Editing a nanobody against an HNH endonuclease, one design at a time

The target is an HNH endonuclease from an unclassified Arthrobacter, and the binder is a nanobody; each chain is numbered sequentially from its first residue.

Target sequence: MSKNTGFTKAQKIAITARDLDCVIHGAGGDCVGDLVHHHRKGRGHGGVKSRNRVANGLLVCSRWNDLVESMPDLAEQARMNGWKVRSDLEIDTRPVYIPRIGRFVYLDDEGHYTDLQHNIITSQEAA

Starting nanobody: QVQLQESGGGLVQAGGSLRLSCAASGSTSSIFGAGWYRQAPGKEREFVATIFLNGLKIYADSVKGRFTISRDNAKNTVYLQMNSLKPEDTAVYYCAVKQASYGLVGVVKRYWGQGTQVTVSS

In silico complex, binder last:
């Protein structure tokens, strides 16, 4: 298989362990279908590193993933929430709204949510 | 493949309690999350509660404080304890699990039970 076609297995594991459920709908709200690993910044003519990073990945339901490319209002909402990133913007400067925790965060390549100072945002998963 | 069987539904008076069970069988080794959804007649299915392997529990606002999700890993079973039931809790309750698949096409699969009816009379 081509090693340049998508996230590695280790990256998929990290994205899944970070997000747990569809980022768009939170804890599996009303979305259906399987969950896929979405690229925030698409495959334009960008380099391989810019697209195959954990910080560029989100776990999303396949329904949203299919619709976001065909519905302009959904695509604009996605850009406002950091779920999609324009090809001329840097992934690292674009925060992501995570409905499950109710805030914008940054993503690192180690599978964490972080603040602007790169401190890990500990979810309340162990409360 | 994973097969899910819900049980514990029934008719109960408002203010009463029920405990739902969801037993998983088949290839269960990579399930990392399990939860409950419900669907009332004429409505979209809605989230109720979920529990993940890392211990995180998440509840819909409408059930917080009344419902408790728990898991028995030895029995591959997830439970929903429903207390202080209201007529608006009437629905078919579905169990769902998330199973990681990290092969070439790599997705997280969702599996659904057939549902169990819960009816809360006033």
């Amino acid at each position: 298989m081509s090693k340049n076609t998508g996230f590695t297995k280790a990256q998929k594991i990290a994205i899944t362990a970070r997000d747990l459920d569809c980022v768009i709908h939170g804890a599996g709200g009303d979305c259906v279908g399987d969950l896929v690993h979405h690229h925030r910044k698409g495959r334009g003519h960008g380099g391989v590193k810019s697209r195959n990073r954990v910080a560029n990945g989100l776990l999303v339901c396949s329904r949203w993933n299919d619709l976001v490319e065909s519905m302009p209002d959904l695509a604009e909402q996605a850009r406002m929430n950091g779920w999609k990133v324009r090809s001329d913007l840097e992934i690292d400067t674009r925060p992501v709204y995570i409905p499950r925790i109710g805030r914008f965060v940054y993503l690192d390549d180690e599978g964490h949510y972080t603040d602007l100072q790169h401190n890990i945002i500990t979810s309340q998963e162990a409360a | 493949q994973v097969q899910l069987q819900e049980s514990g539904g029934g008719l109960v008076q408002a203010g009463g309690s029920l405990r739902l069970s969801c037993a998983a069988s088949g290839s269960t080794s990579s399930i990392f999350g399990a939860g409950w959804y419900r669907q009332a007649p004429g409505k979209e299915r809605e989230f109720v509660a979920t529990i993940f392997l890392n211990g995180l529990k998440i509840y819909a606002d409408s059930v917080k404080g009344r419902f408790t999700i728990s898991r028995d890993n030895a029995k591959n079973t997830v439970y929903l304890q429903m207390n202080s039931l209201k007529p608006e809790d009437t629905a078919v309750y579905y169990c769902a699990v998330k199973q990681a698949s990290y092969g070439l096409v790599g997705v997280v699969k969702r599996y659904w039970g057939q549902g169990t009816q819960v009816t809360v009379s006033s």

Every structure and every outcome described here is computed by a model; none has been measured in a laboratory.

Looking at p.Lys98Arg + p.Gly106Gln, both in CDR3, the predicted binding verdict is unfavorable, so the starting design remains the incumbent. There, Lys98 forms a salt bridge with the target's Asp21, while Gly106 only grazes Lys12 and His37. The new complex is not placed confidently, so its contacts can't be read. Arginine keeps the positive charge, which suggests that charge alone doesn't secure position 98, though the bulkier Gln106 may share the blame.

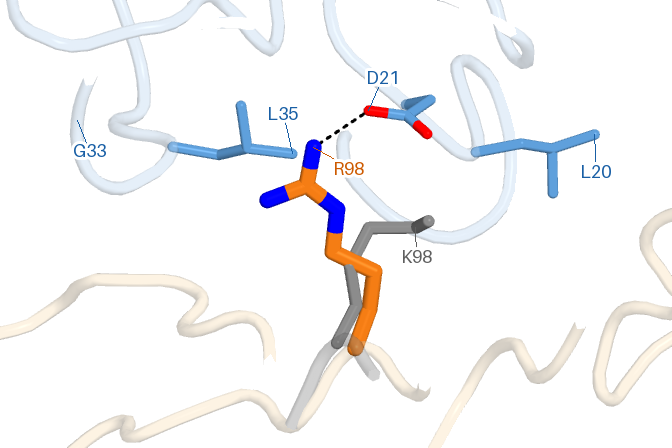
Close-up of p.Lys98Arg, old side chain gray and new one orange, with the target's Leu20, Asp21, Gly33 and Leu35 in blue. Here and below, any dashes link polar atoms that lie close in one sampled model; the text follows the consensus of the predictions, so the two can differ.

Following p.Leu56Tyr in CDR2 + p.Arg110His in CDR3, the complex with the target is predicted to be far less stable, and the incumbent stays. Its Leu56 rests against Glu125. Its Arg110 does much more: a salt bridge with Asp21, side-chain hydrogen bonds to the backbone of Cys31 and Gly33, and a backbone hydrogen bond to Asp34. The model finds no reliable placement for the variant. Histidine is smaller and carries less positive charge than arginine, a likely handicap beside Asp21, but Tyr56 can't be cleared.

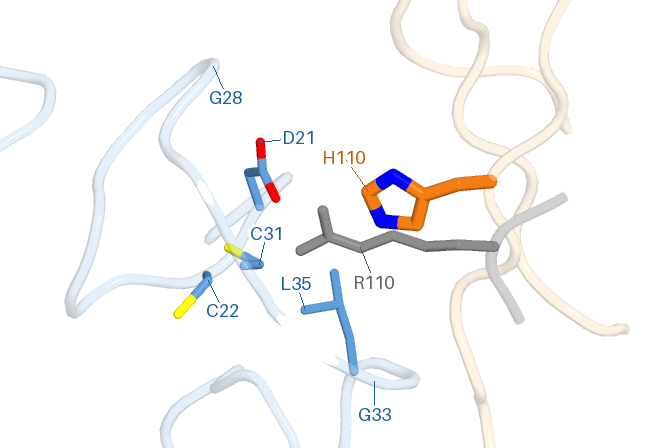
Close-up of p.Arg110His, with the target's Asp21, Cys22, Gly28, Cys31, Gly33 and Leu35 drawn.

Due to p.Gly55Asp in CDR2 + p.Tyr102Phe in CDR3, the interaction is predicted to be essentially undisturbed. With no gain, the incumbent is kept. Position 55 has no steady target contact before or after. Tyr102 lies against the helix residues Lys9, Lys12, Ile13 and Thr16; Phe102 holds on to Lys9 and Ile13 only. The aromatic ring survives and just the hydroxyl goes, which may be why so little changes.

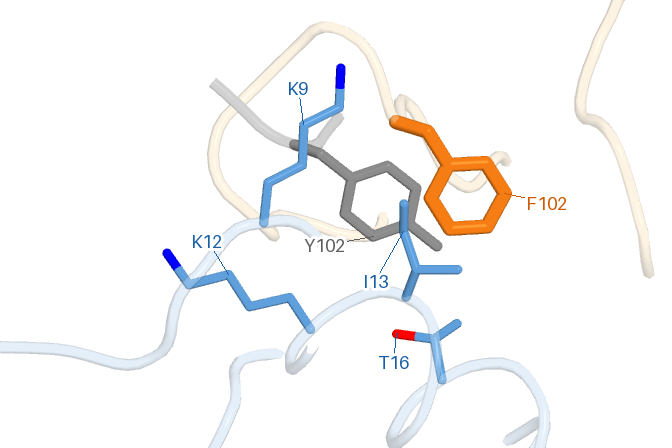
Close-up of p.Tyr102Phe, with the target's Lys9, Lys12, Ile13 and Thr16 drawn.

Looking at p.Tyr102His + p.Val107Phe, two CDR3 mutations, the predicted verdict is unfavorable, and the incumbent stands. Tyr102 covers the same helix as before, and Val107 sits against the target's Asp34. Neither new contact can be judged, because the modelled pose is uncertain. Histidine is smaller and more polar than tyrosine, so it may cover the helix less well; the larger Phe107 could equally be at fault.

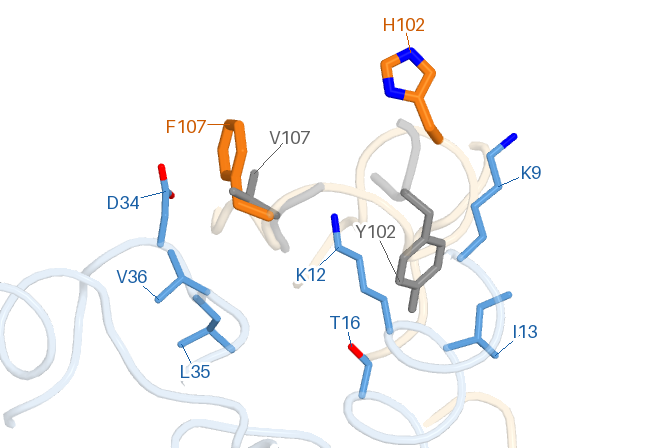
Close-up of p.Val107Phe and p.Tyr102His, with the target's Lys9, Lys12, Ile13, Thr16, Asp34, Leu35 and Val36 drawn.

Following p.Gly103Gln + p.Lys109Asn, again in CDR3, the complex is predicted to be far less stable, and the incumbent is unchanged. Its Gly103 makes only slight contact with Lys12, but its Lys109 forms a salt bridge with Asp34. Asparagine has no charge to offer that aspartate, a plausible cost, although Gln103 also puts a side chain where there was none. The variant's own pose is too uncertain to settle it.

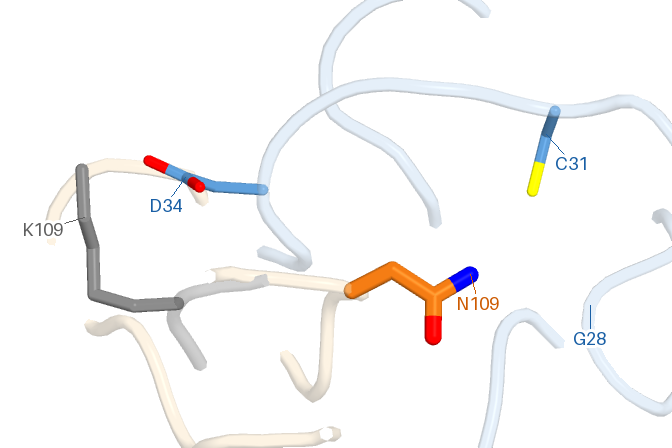
Close-up of p.Lys109Asn, the variant laid onto the earlier design's pose, with the target's Gly28, Cys31 and Asp34 drawn.

Due to p.Leu56Tyr in CDR2 + p.Tyr102Ser in CDR3, the interaction is predicted to be undermined, and the incumbent remains. Leu56 touches Glu125, and Tyr102 spreads over the Lys9 to Thr16 helix. Serine is far too small to replace that ring, which probably hurts, but the model gives no dependable pose and Tyr56 arrives at the same time.

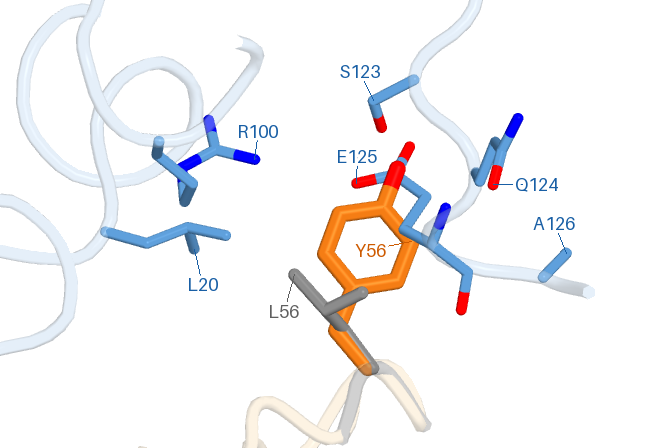
Close-up of p.Leu56Tyr, the variant laid onto the earlier design's pose, with the target's Leu20, Arg100, Ser123, Gln124, Glu125 and Ala126 drawn.

Looking at p.Phe52Tyr in CDR2 + p.Lys98Leu in CDR3, the predicted verdict is favorable, and this design becomes the incumbent, carrying both mutations forward. Phe52 contacts Leu20; Tyr52 keeps that contact and adds Asp21, including a hydrogen bond. Leu98 gives up the lysine's salt bridge with Asp21 and only brushes Leu20, Asp21 and Leu35. Meanwhile Arg110 still bridges Asp21 and gains a hydrogen bond to the backbone of Val32. The tyrosine's hydroxyl probably helps beside Asp21, though the two mutations aren't separated.

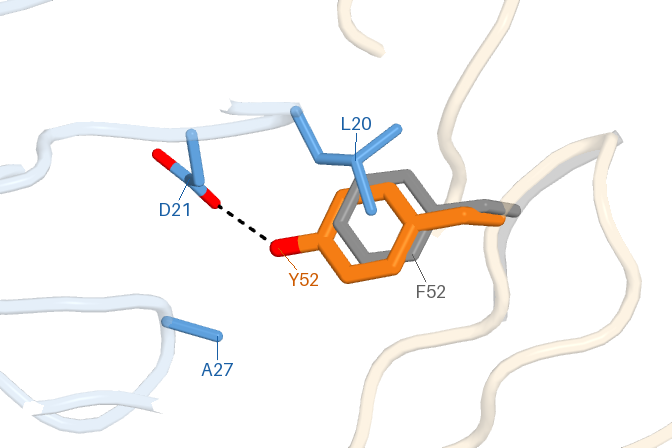
Close-up of p.Phe52Tyr, with the target's Leu20, Asp21 and Ala27 drawn.

Following p.Val108Gln + p.Arg110Tyr, both in CDR3, the complex is predicted to be far less stable, so the incumbent holds. Val108 packs against the strand residue Leu35 and pairs with it backbone to backbone; Arg110 supplies its salt bridge to Asp21 and its hydrogen bonds around Cys31 to Asp34. No trustworthy pose emerges for the variant. Polar glutamine seems a poor match for Leu35, and tyrosine lacks arginine's charge; either or both could explain the drop.

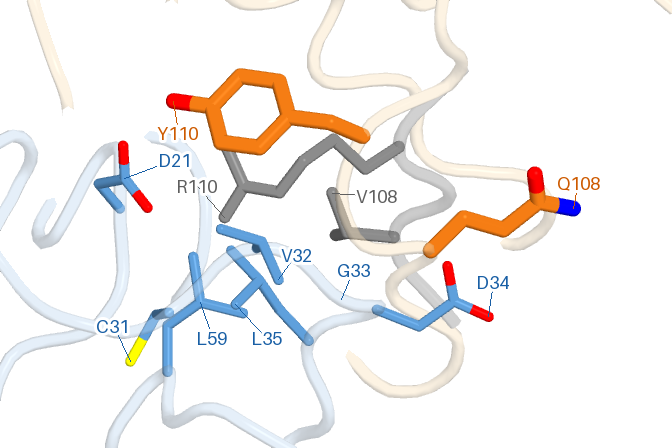
Close-up of p.Arg110Tyr and p.Val108Gln, the variant laid onto the earlier design's pose, with the target's Asp21, Cys31, Val32, Gly33, Asp34, Leu35 and Leu59 drawn.

Due to p.Gly106Val + p.Arg110Tyr in CDR3, the interaction is predicted to be undermined, and the incumbent is retained. This time the pose is readable. Val106 gains contact with Lys12, but Tyr110 keeps only a hydrogen bond to Asp21, losing the salt bridge and the hydrogen bonds to the Cys31 to Asp34 stretch. An uncharged side chain is likely a weak substitute here.

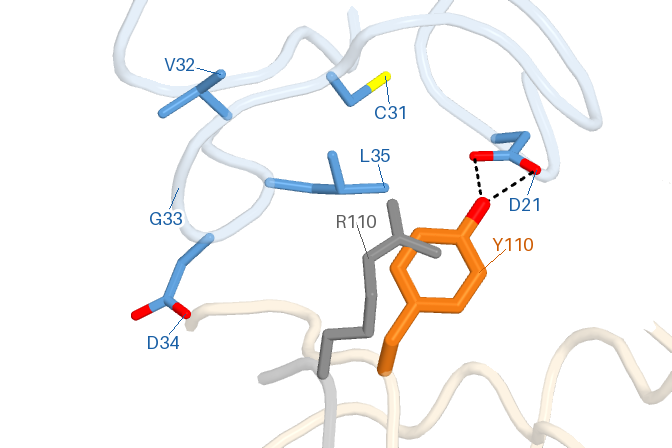
Close-up of p.Arg110Tyr, with the target's Asp21, Cys31, Val32, Gly33, Asp34 and Leu35 drawn.

Looking at p.Tyr52Val + p.Leu56Thr, both in CDR2, the predicted verdict is strongly unfavorable, and the incumbent stays. Tyr52 contacts Leu20 and Asp21 and hydrogen-bonds to the latter, while Leu56 now only skims Leu20 and Arg100. The variant isn't confidently placed. Valine has neither the ring nor the hydroxyl of tyrosine, so position 52 is the likelier source of the loss, without proof.

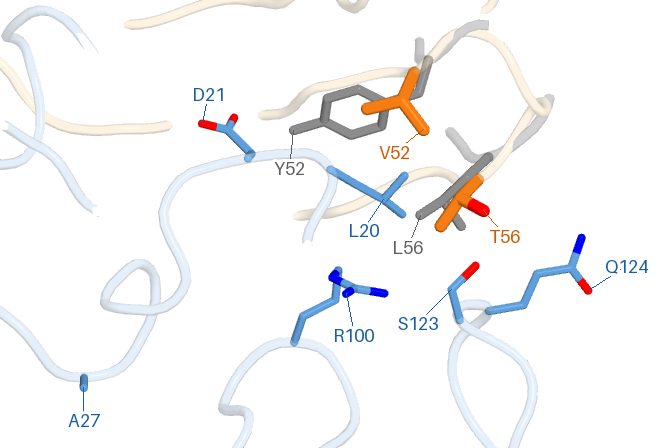
Close-up of p.Tyr52Val and p.Leu56Thr, with the target's Leu20, Asp21, Ala27, Arg100, Ser123 and Gln124 drawn.

Following p.Ile58Val in CDR2 + p.Lys109Arg in CDR3, the complex is predicted to be about equally stable, and the incumbent isn't replaced. Ile58 packs against Arg100, a contact the shorter Val58 loses. Arg109 preserves the salt bridge with Asp34. Keeping the positive charge at 109 may be what holds the result level.

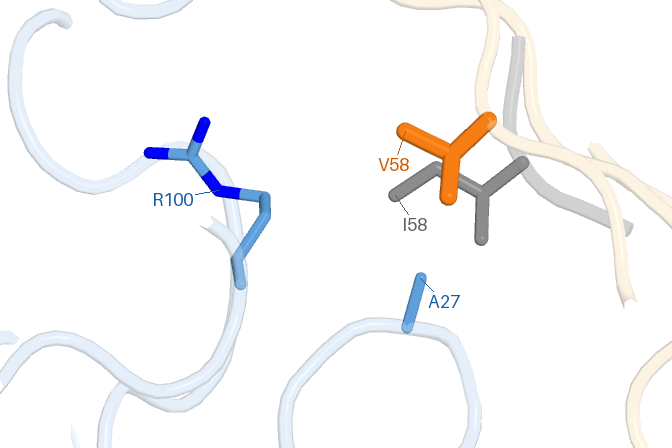
Close-up of p.Ile58Val, with the target's Ala27 and Arg100 drawn.

Due to p.Tyr102Leu + p.Arg110Tyr in CDR3, the interaction is predicted to be undermined; the incumbent carries on. Tyr102 covers Lys9, Lys12 and Ile13 and hydrogen-bonds to Thr16, whereas Leu102 just grazes Lys9. Tyr110 again reaches Asp21 by a hydrogen bond only. Losing the ring at 102 and the charge at 110 both plausibly cost something, in unknown shares.

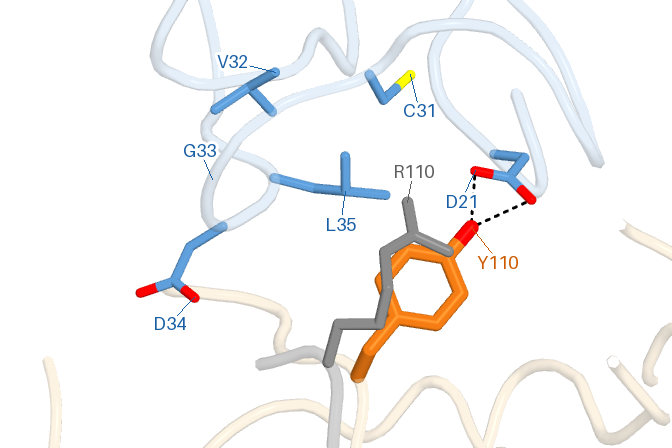
Close-up of p.Arg110Tyr in the design that also carries p.Tyr102Leu, with the target's Asp21, Cys31, Val32, Gly33, Asp34 and Leu35 drawn.

Looking at p.Leu98Arg + p.Tyr102His in CDR3, the predicted verdict is unfavorable, and the incumbent keeps its place. Arg98 does form a salt bridge with Asp21 and packs on Leu35, but the binder shifts and Arg110 loses its own salt bridge with Asp21. His102 has no steady contact with the helix. Two arginines may be competing for one aspartate, so the new charge brings no clear profit.

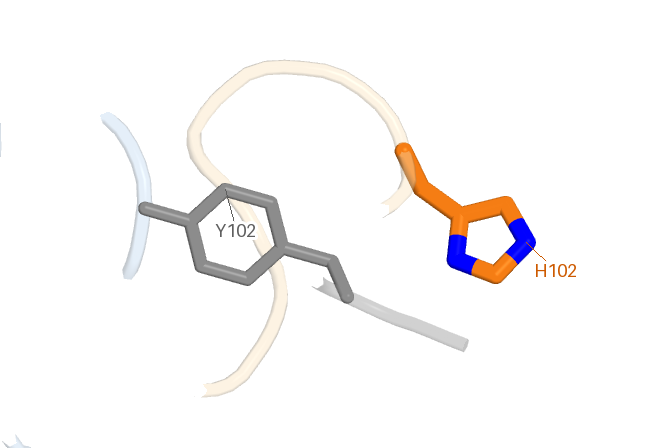
Close-up of p.Tyr102His, the old binder laid onto the new pose, with no target residue near enough to be drawn.

Following p.Ala34Gly in CDR1 + p.Leu104Gly in CDR3, the complex is predicted to be more stable, and both glycines join the new incumbent. Neither position has a steady target contact before or after, so the contacts don't explain the gain.

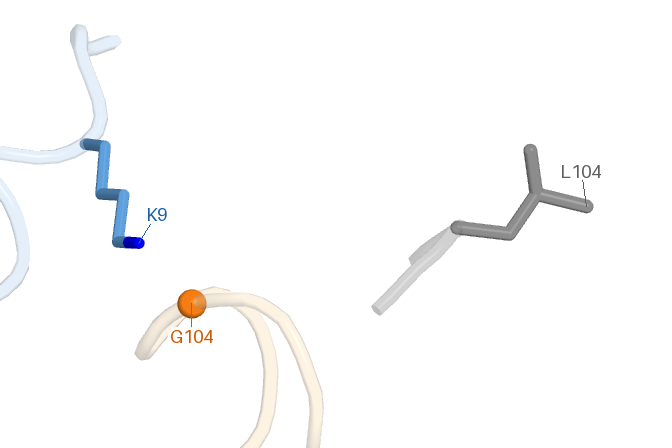
Close-up of p.Leu104Gly, the old binder laid onto the new pose, with the target's Lys9 drawn.

Due to p.Tyr52Lys + p.Leu56Ala in CDR2, the interaction is predicted to be badly undermined, and the incumbent stays. Lys52 still packs on Leu20 but loses Asp21 altogether, and Ala56 barely reaches Ser123 where Leu56 packed on Gln124. The binder also shifts, and Phe47 leaves Ala27. A positive charge evidently doesn't stand in for the tyrosine in this model, while the smaller Ala56 may add to the loss.

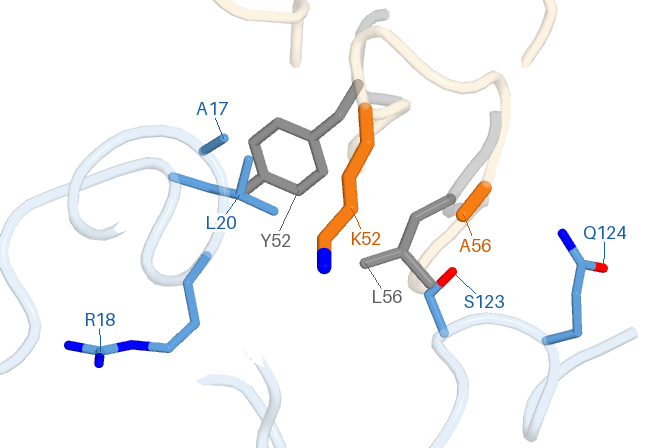
Close-up of p.Tyr52Lys and p.Leu56Ala, the old binder laid onto the new pose, with the target's Ala17, Arg18, Leu20, Ser123 and Gln124 drawn.

Looking at p.Phe32Leu in CDR1 + p.Asn54Asp in CDR2, the predicted verdict is strongly favorable, and both mutations enter the incumbent. Leu32 keeps the contacts of Phe32 with Thr16 and Leu20. Asn54 offered a backbone hydrogen bond to Gln124; Asp54 instead forms a salt bridge with Arg100, hydrogen-bonds to Ser123 and packs on Leu20. The pose shifts too, bringing Tyr52 onto Ala27 and Arg100. Opposite charges at 54 and Arg100 are the likeliest reason, though Leu32 can't be ruled out.

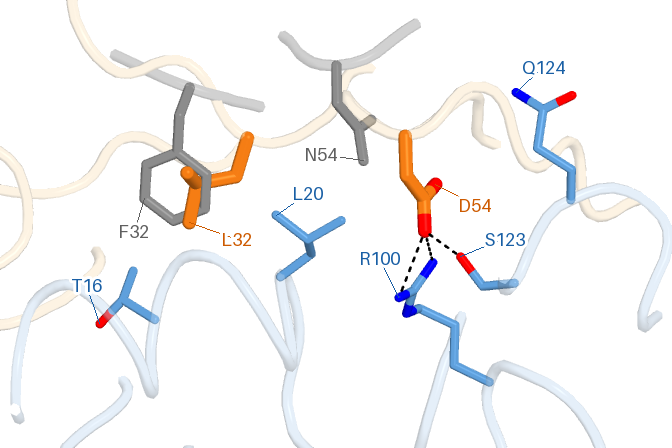
Close-up of p.Asn54Asp and p.Phe32Leu, with the target's Thr16, Leu20, Arg100, Ser123 and Gln124 drawn.

Following p.Gly106His + p.Lys109Asn in CDR3, the complex is predicted to be less stable, and the incumbent is kept. His106 and Asn109 both pack on and hydrogen-bond to Asp34, but Lys109's salt bridge is gone. So are Leu53's contact with Leu20 and Gly104's backbone hydrogen bond to Thr16. Neutral asparagine probably pays Asp34 less well than lysine does.

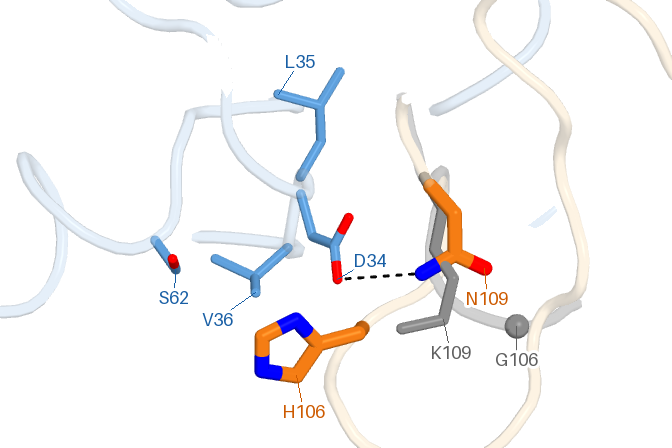
Close-up of p.Gly106His and p.Lys109Asn, the old binder laid onto the new pose, with the target's Asp34, Leu35, Val36 and Ser62 drawn.

The best design overall is therefore the one carrying p.Phe32Leu + p.Ala34Gly + p.Phe52Tyr + p.Asn54Asp + p.Lys98Leu + p.Leu104Gly, predicted to bind far better than the start.

Best nanobody: QVQLQESGGGLVQAGGSLRLSCAASGSTSSILGGGWYRQAPGKEREFVATIYLDGLKIYADSVKGRFTISRDNAKNTVYLQMNSLKPEDTAVYYCAVLQASYGGVGVVKRYWGQGTQVTVSS

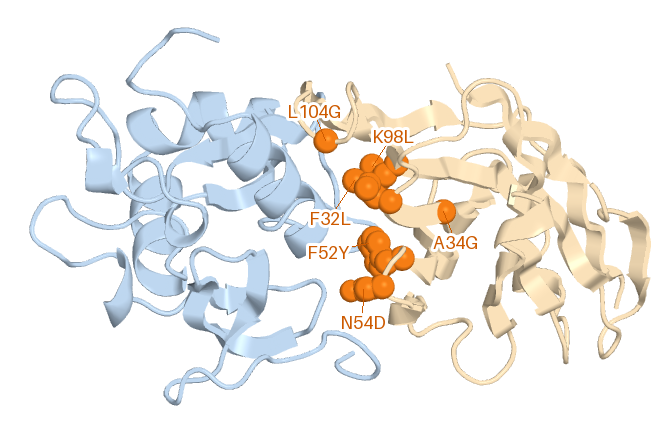
The whole final complex, target pale blue and binder pale orange, with the side chains that differ from the start shown as orange spheres.

What does this target want from a binder? The predictions favor matching its charges. Asp21 and Asp34 call for positive side chains: arginine at 110, where histidine and tyrosine always came with a loss, and lysine at 109, where arginine seems tolerated but asparagine does not. Arg100 appears to welcome an acid at 54. A second positive charge aimed at Asp21 from position 98 looks unnecessary, and leucine serves there.

Position 52 favors tyrosine, which joins Leu20, Ala27 and Arg100 contacts to a hydrogen bond with Asp21; valine and lysine both came with large predicted losses. Greasy side chains suit 32, beside Thr16 and Leu20, and 108, against Leu35 and Leu59. Leucine at 56 is the safe choice, since every replacement came with a loss, but never alone.

At 102, an aromatic ring looked useful in the earlier designs, where phenylalanine was tolerated and histidine, serine and leucine came with losses. In the best design, Tyr102 no longer makes a steady contact, so that lesson may not carry over. Glycine is favored at 104 for reasons the contacts don't show, and filling glycine 106 with glutamine, valine or histidine never accompanied a gain. Because mutations were made in pairs, most of these lessons remain leads rather than settled rules.